Target, a phospholipid/glycerol acyltransferase domain-containing protein from Sulfoacidibacillus: MYYIGRFAVKLLMSLIFRISVQGANHIPEQGALLICSRHISNWDPLLIGISMKRPVSFMAKEELFRFKPLGMLIKSVHGFPIHRGGNDRAAIKTALHILSLGGALVLFPEGTRNRTGKGLNPLQRGAALLASRSQAAILPVAIIGPYRLFGKVRIVFGEPFVVMPEAAKAAELSIAEFAEARIASAMYDVLEEATRDSAHS

Starting design, an 85-residue minibinder: MIIKLLKKLEKFEKKQIKLMKEFIKLFVKFMKNIKNPKKNTKITKKLIKKIEKTYKKMKKNKKRYLKTEKKLEKLEEKIKKIILD

A model of the two together, with the target as the first chain:
């Protein structure tokens, strides 16, 4: 069911956007994977999913699941609901479960879409917590939009890394603090590189 | 000439939105039918054919858009070169 849904989304998106994928060779083929991406559009998790060979899961707003045909479609491509505001523990528990099974999870560490189009919003602590608790490989991703009909959209996969407890200890930081800094740095670097290459193209 | 090309681009955009909506509608119907334990193979086959037809229309429309966009880009480059010379 996931692969049928992904195939349909890939067909659709390839016919309404001009998609360019860079750095796909950086994507780990197996093992727990935490994909940390900038968030510029509701299209972002779908673009990531169709750009990867392995299945990915992502969080979607609970309200999208109240309309059953849409909710069924989102579930078919491994979207799962998240309650806004007060239910972070349930979302983190589900995320840790996915990672414990060797799954791939898409996160937007900014927590919301970056509507300024510049840099990164302050990161949410959830991504750092998941990284520190799961020992998953972290894959930074930049998406260069906007998503316009027949417009160019580019996705760039940075190099994966793992947050090592020894490195956090050496830096005199908690694992969570070190993970937050590392993720932010990696996301900024891939975004800067992607923006520079876009300007030359 | 430029206005004519811009109107063509707008026409192709509106058509692609219509075709995209049709593609999604047909795909949702297809998914519901294959999940049904009492699925009808004739209906499933018919839906696949309709989806294929819609896909081909979208692909052709995208090609026409990109060709028209290239014409516009070349015309804009010619005008820019004349102004700078």
């Amino acid at each position: 069911m996931y692969y049928i849904g992904r195939f349909a989304v890939k067909l659709l998106m390839s016919l309404i956007f001009r998609i360019s994928v860079q750095g796909a060779n950086h994507i780990p083929e197996q093992g727990a994977l935490l994909i940390c991406s900038r968030h510029i559009s509701n299209w972002d998790p779908l673009l990531i999913g169709i750009s990867m060979k392995r299945p990915v899961s992502f969080m979607a707003k609970e309200e999208l699941f109240r309309f059953k045909p849409l909710g069924m479609l989102i579930k078919s491509v491994h979207g799962f609901p998240i309650h806004r505001g007060g239910n972070d523990r349930a979302a983190i528990k589900t995320a840790l479960h996915i990672l414990s099974l060797g799954g791939a999870l898409v996160l937007f560490p900014e927590g919301t879409r970056n509507r300024t189009g510049k840099g990164l919003n302050p990161l949410q602590r959830g991504a750092a917590l998941l990284a520190s608790r799961s020992q998953a490989a972290i894959l930074p991703v930049a998406i260069i939009g906007p998503y316009r009909l027949f417009g160019k959209v580019r996705i760039v996969f940075g190099e994966p890394f793992v947050v090592m407890p020894e490195a956090a200890k050496a830096a005199e930081l908690s694992i969570a603090e070190f993970a937050e800094a590392r993720i932010a740095s990696a996301m900024y670097d891939v975004l800067e590189e992607a923006t520079r290459d876009s300007a030359h193209s | 000439m430029i206005i004519k090309l811009l109107k063509k681009l707008e026409k192709f955009e509106k058509k692609q939105i219509k075709l995209m909506k049709e593609f999604i509608k047909l795909f949702v119907k297809f998914m519901k039918n294959i999940k049904n334990p009492k699925k009808n193979t004739k209906i499933t086959k018919k839906l696949i054919k309709k989806i294929e037809k819609t896909y081909k229309k979208m692909k052709k429309n995208k090609k026409r858009y990109l060709k028209t966009e290239k014409k516009l880009e070349k015309l804009e480059e010619k005008i820019k070169k004349i102004i700078l010379d």

The site was largely hydrophobic. The binder's first helix ran from the target's loop residues L149 and F150 along its N-terminal helix, reaching M1 and M72. The second helix covered target L11 and L15 and formed a salt bridge with R18. Every structure and outcome here was computed rather than measured.

## Candidate 1: F12L/F27Y/F30V/Y55R

Binder F27 lay against target I4, G5, A8 and L73, and Y55 against L11 and L15; F12 and F30 grazed F150 and I4. Predicted affinity declined from the running best, the starting design. Y27 hydrogen-bonded to target S76 but left I4, as did V30, while R55 lost L15. The new bond perhaps could not repay the lost hydrophobic packing.

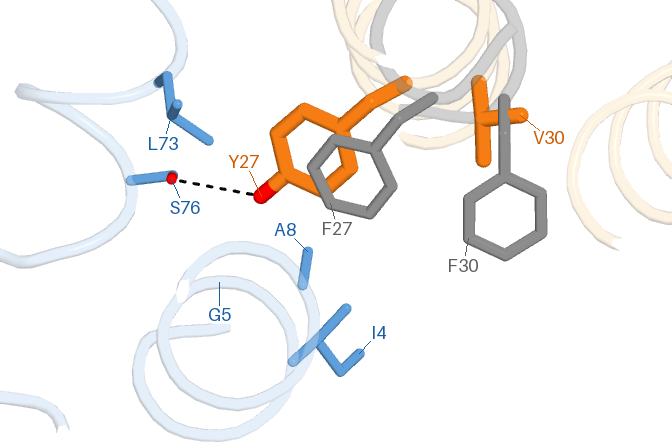
F27Y and F30V near target I4, G5, A8, L73 and S76, with old side chains gray, new ones orange and target residues blue. Only one of the repeated predictions is pictured each time, with dashes for its possible hydrogen bonds; some don't hold up in repeat predictions, and the text doesn't count them.

## Candidate 2: E13M/Q16K/Y55M

Binder E13 and Q16 rested on target L149 and F150, Q16 also hydrogen-bonded to the L15 backbone, and Y55 covered L11 and L15. The variant showed greatly reduced predicted binding. It could not be placed reliably, so no contacts explain the loss.

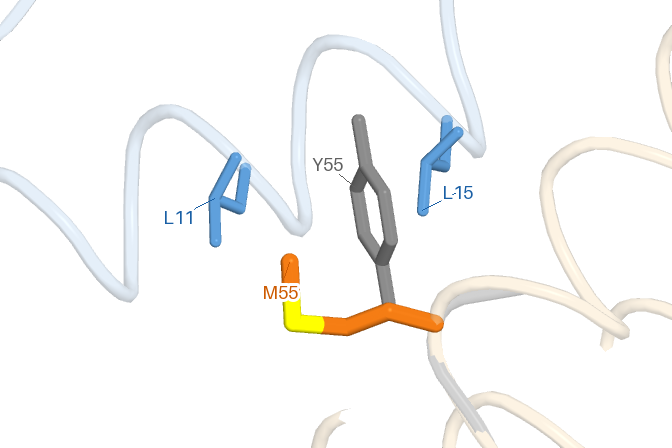
Y55M, overlaid on the earlier design's pose, beside target L11 and L15.

## Candidate 3: F27W/M31I/K32E/K35Q

Binder F27 touched target I4, G5, A8 and L73, M31 and K35 touched M1, and K32 touched M72. Once these substitutions were made, the modelled interaction was strengthened, and this became the running best. W27 settled on target F7 and A8, and binder F23 gained L11, though K59 left L15. E32 and Q35 kept their predecessors' partners, while I31 only brushed M1 and M72. The larger ring may have suited this nonpolar surface, but its contribution was not isolated.

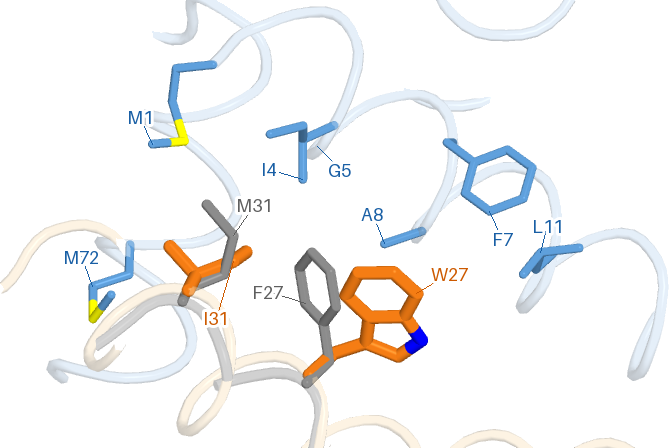
F27W and M31I among target M1, I4, G5, F7, A8, L11 and M72.

## Candidate 4: Q16N/E32A/K62H/Y65L

Binder Q16 and K62 hydrogen-bonded to the target backbone, Q16 at L15 and K62 at S14 and F17. E32 lay on target M72, and Y65 on F150. The predicted effect was a probable impairment. The pose shifted, those hydrogen bonds vanished, and A32 and L65 had no lasting partners. Asparagine and histidine may have been too short to reach the backbone.

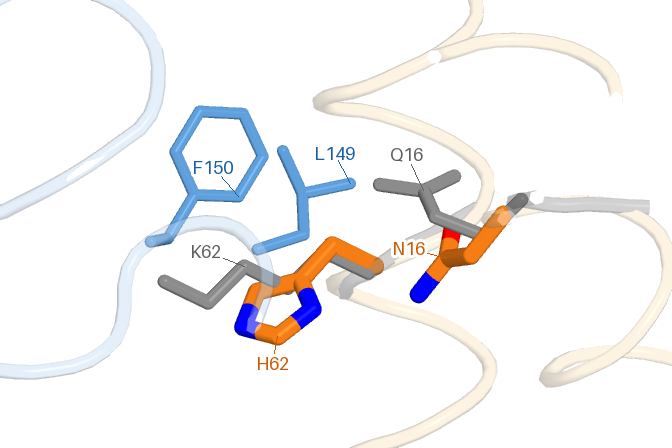
K62H and Q16N near target L149 and F150, with the old binder overlaid on the new pose.

## Candidate 5: M20E/W27F/K62L

Binder M20 sat on target L12 and I16, W27 on F7 and A8, and K62 bonded to the S14 and F17 backbone. In the prediction, these substitutions hurt binding severely, and no dependable pose emerged. Plausibly, E20 put a charge against hydrophobic residues, while leucine could not replace lysine's hydrogen bonds.

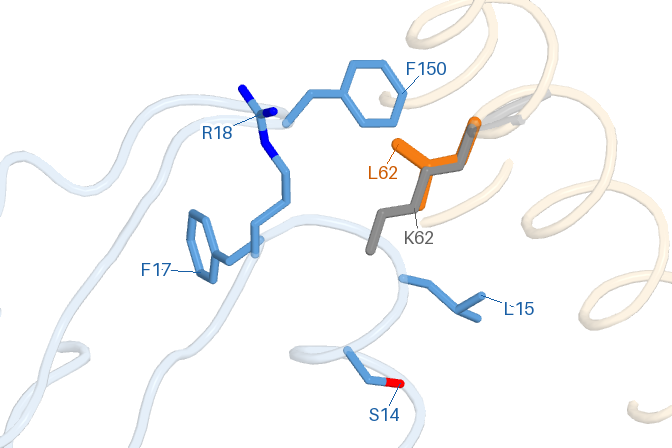
K62L, overlaid on the earlier design's pose, near target S14, L15, F17, R18 and F150.

## Candidate 6: E13R/Q16S/I17L/I34Y

Binder E13, Q16 and I17 surrounded target L149, Q16 bonded to L15, and I34 skimmed I4. In terms of predicted binding, this was a large step backward from the running best. Y34 reached target M1 and I4, but S16 lacked the hydrogen bond, R13 left F150 and L17 left L149. Binder L66 and E69 also released R18, suggesting that this whole end of the interface had loosened.

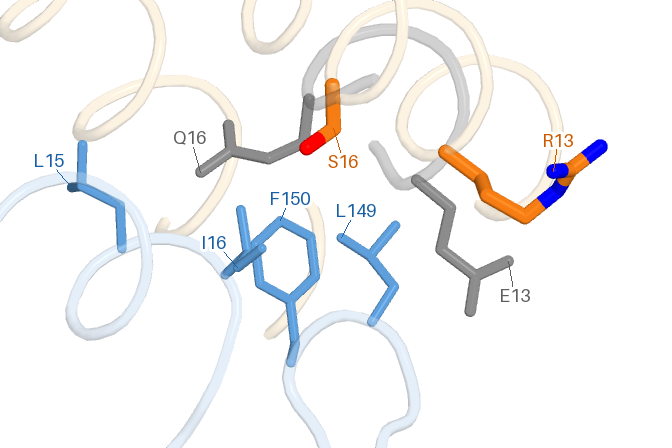
Q16S and E13R near target L15, I16, L149 and F150.

## Candidate 7: E13Y/Q16V/Y65V

Binder E13, Q16 and Y65 all met target F150, and Q16 bonded to L15. Computed affinity fell far below the running best. Both valines still touched F150, but Y13 did not, I17 left L149, and the backbone bonds from positions 16 and 62 disappeared. New contacts elsewhere, including a hydrogen bond from binder Y55 to the target's L11 backbone, apparently did not compensate.

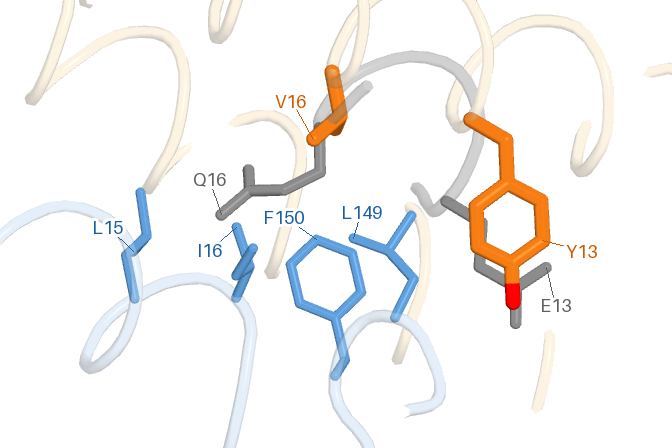
Q16V and E13Y near target L15, I16, L149 and F150.

## Candidate 8: V28A/E32K/Q35K/Y65F

Binder V28 touched target P69, E32 touched M72, Q35 touched M1, and Y65 touched F150. The variant showed essentially unchanged predicted binding and was not kept. Each position retained its partner, and A28 added M72; binder I24 and K25 reached P69, and I34 reached I4. The charge reversal at 32 and the lost hydroxyl at 65 seemed tolerable, perhaps because those contacts depended on packing.

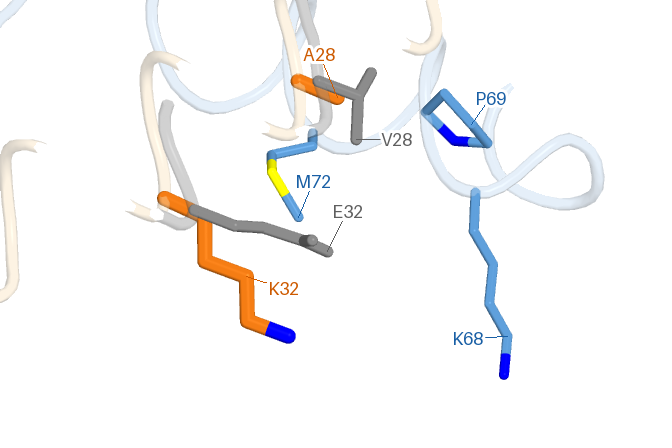
V28A and E32K near target K68, P69 and M72.

## Candidate 9: E13D/I17Q/L66F

Binder E13 lay against target L149 and F150, I17 against L149, and L66 against R18. With these substitutions, the modelled interaction was badly undermined. Q17 and F66 kept their partners, but the shorter D13 lost F150, and binder K62 lost its bond to F17. A polar glutamine probably also made a poorer neighbour for L149 than isoleucine had.

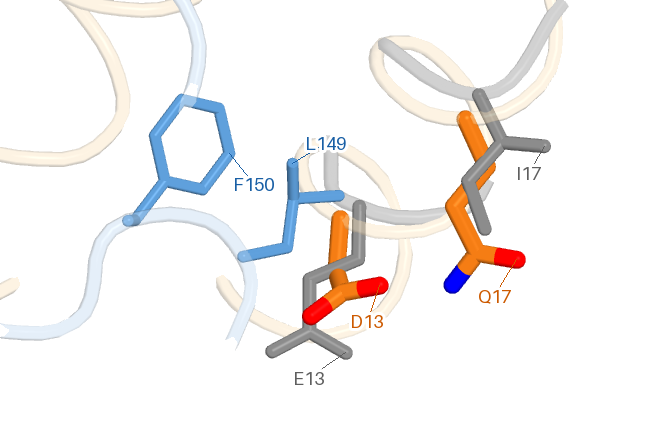
E13D and I17Q beside target L149 and F150.

## Candidate 10: Q16V/E32I/Y55F/Y65W

Binder Q16 bonded to target L15 and touched L149 and F150, while E32, Y55 and Y65 met M72, L15 and F150, respectively. The prediction indicated a probable impairment. F55 added target L11 and binder K62 gained a bond to L15, but V16 retained only F150. Binder E13 left F150, F23 left L11, and W27 traded F7 for I4. Losing the glutamine's hydrogen bond was again a plausible cause.

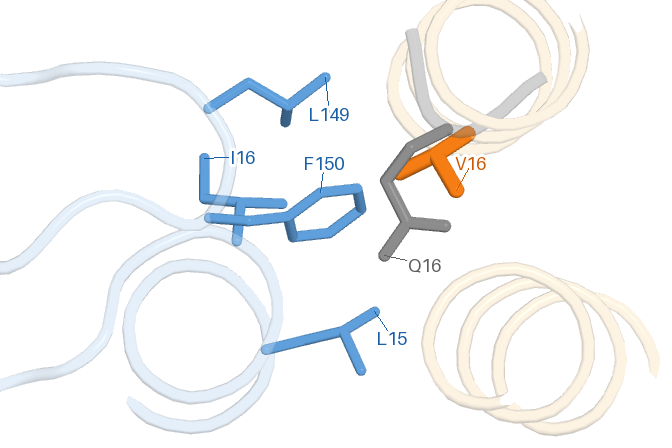
Q16V near target L15, I16, L149 and F150.

## Candidate 11: I17F/W27H/Y65V

Binder I17 contacted target L149, W27 covered F7 and A8, and Y65 met F150. When binding was modelled, the substitutions hurt it greatly, leaving no trustworthy pose. The smaller, more polar histidine may have suited F7 and A8 poorly, though either accompanying change could have been responsible.

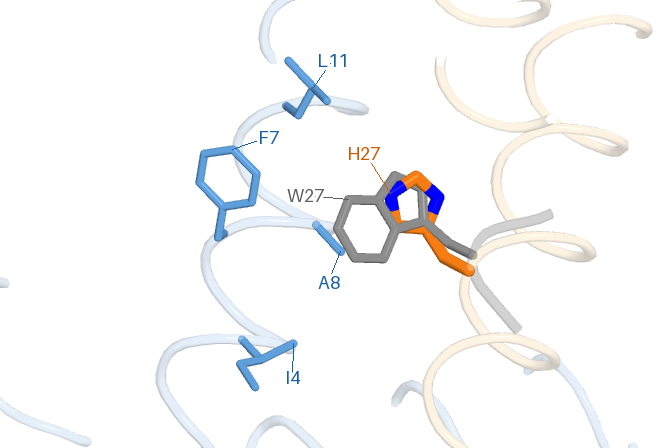
W27H near target I4, F7, A8 and L11.

## Candidate 12: E13K/N40S/R64K

Binder E13 rested on target L149 and F150, whereas N40 and R64 had no consistent partners. In terms of predicted binding, this was neither a gain nor a loss, and the running best stayed. K13 preserved the packing, while S40 and K64 remained off the interface. Position 13 therefore seemed to depend more on side-chain shape than on the sign of its charge.

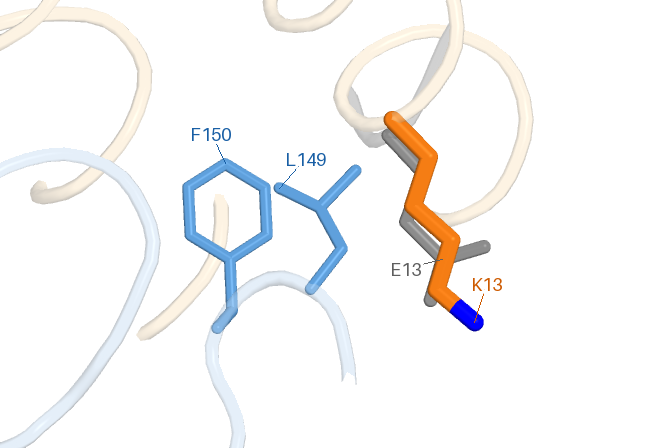
E13K beside target L149 and F150.

## Candidate 13: F23L/I24M/K62D/E69L

Binder F23 covered target L11 and L12, I24 touched L12, K62 bonded to the S14 and F17 backbone, and E69 paired with R18. Predicted affinity dropped steeply from the running best, and the binder's placement became uncertain. Aspartate cannot ordinarily donate hydrogen bonds to backbone carbonyls, and leucine cannot form a salt bridge, so lost polar anchors were a likely factor.

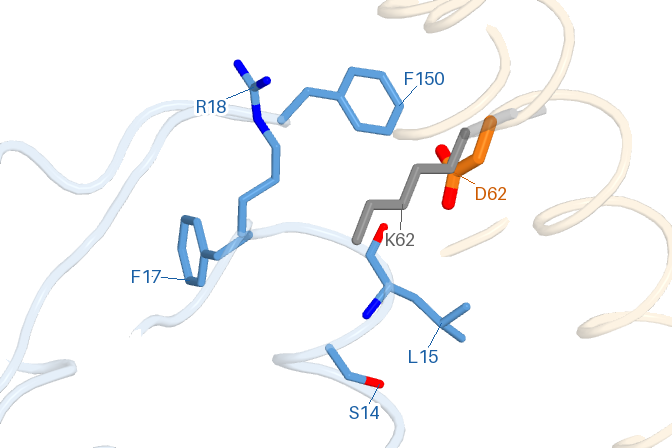
K62D, overlaid on the earlier design's pose, near target S14, L15, F17, R18 and F150.

## Candidate 14: K21Y/K25T/V28A

Binder K21 and K25 made no persistent target contact, and V28 touched P69. The variant showed improved predicted binding and became the running best. Y21 lay against target F67, T25 against P69, and A28 against P69 and M72. Binder I24 added P69 and L70, and I34 added I4. Because V28A had also appeared in the neutral candidate 8, the new contacts with F67 and L70 were attractive explanations, although no substitution was tested alone.

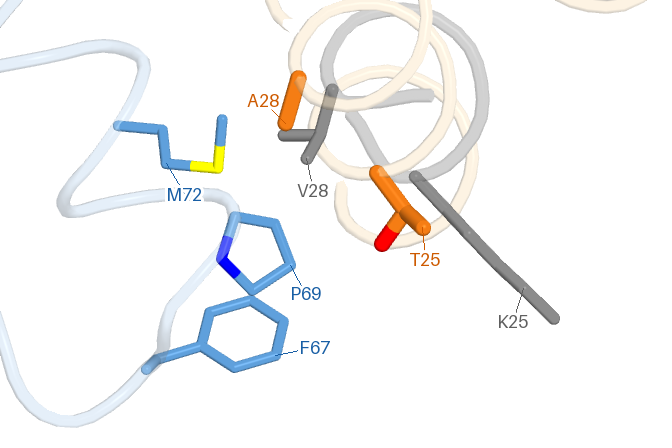
V28A and K25T near target F67, P69 and M72.

## Candidate 15: K7R/Y65W/L75A

Binder Y65 rested on target F150, while K7 and L75 lay outside the interface. Once these substitutions were made, modelled binding stayed about level with the running best, which was retained. W65 kept F150, suggesting that another aromatic ring could serve there. Binder E69 lost its salt bridge to R18 without an evident net cost.

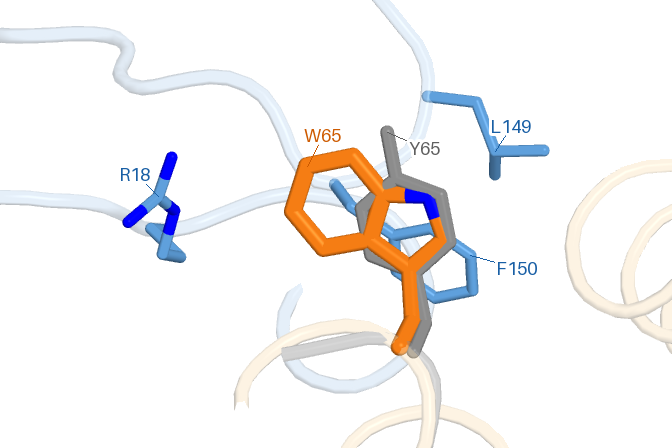
Y65W near target R18, L149 and F150.

## The final design and the target's preferences

Candidate 14 was the best overall, with a confidently modelled interface and better predicted binding than the start. It carried F27W/M31I/K32E/K35Q and K21Y/K25T/V28A.

Final sequence: MIIKLLKKLEKFEKKQIKLMYEFITLWAKFIENIQNPKKNTKITKKLIKKIEKTYKKMKKNKKRYLKTEKKLEKLEEKIKKIILD

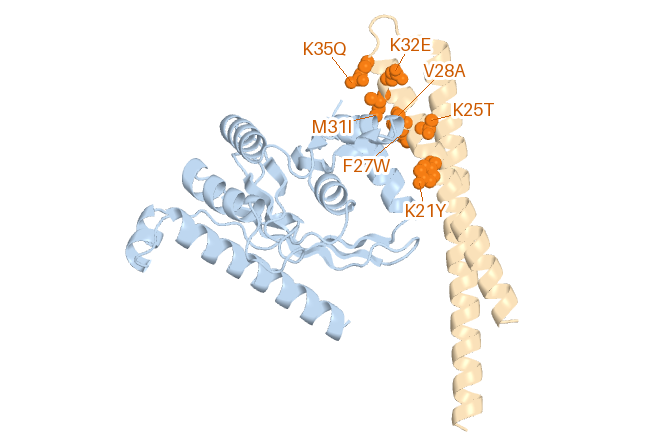
The final complex, with the target pale blue, the binder pale orange and side chains that differ from the start as orange spheres.

The predictions favored a broad hydrophobic face on the binder: I17 against target L149, M20, F23 and I24 around L12, W27 over F7 and A8, and Y55 and M58 on L15. They also favored extending that face toward target F67, P69 and M72 with an aromatic residue at 21 and small ones at 25 and 28.

Long hydrogen-bond donors at binder positions 16 and 62 appeared to anchor the target backbone from S14 to F17. Every candidate replacing Q16 or K62 fared worse, although always alongside other changes. Position 13 accepted glutamate or lysine, 32 tolerated either charge, and 65 accommodated any of tyrosine, phenylalanine and tryptophan against F150. The salt bridge to R18 seemed less essential.

The predictions argued against shortening or removing those donors, putting charged or polar groups at 17, 20 or 55, and giving up the large nonpolar ring at 27.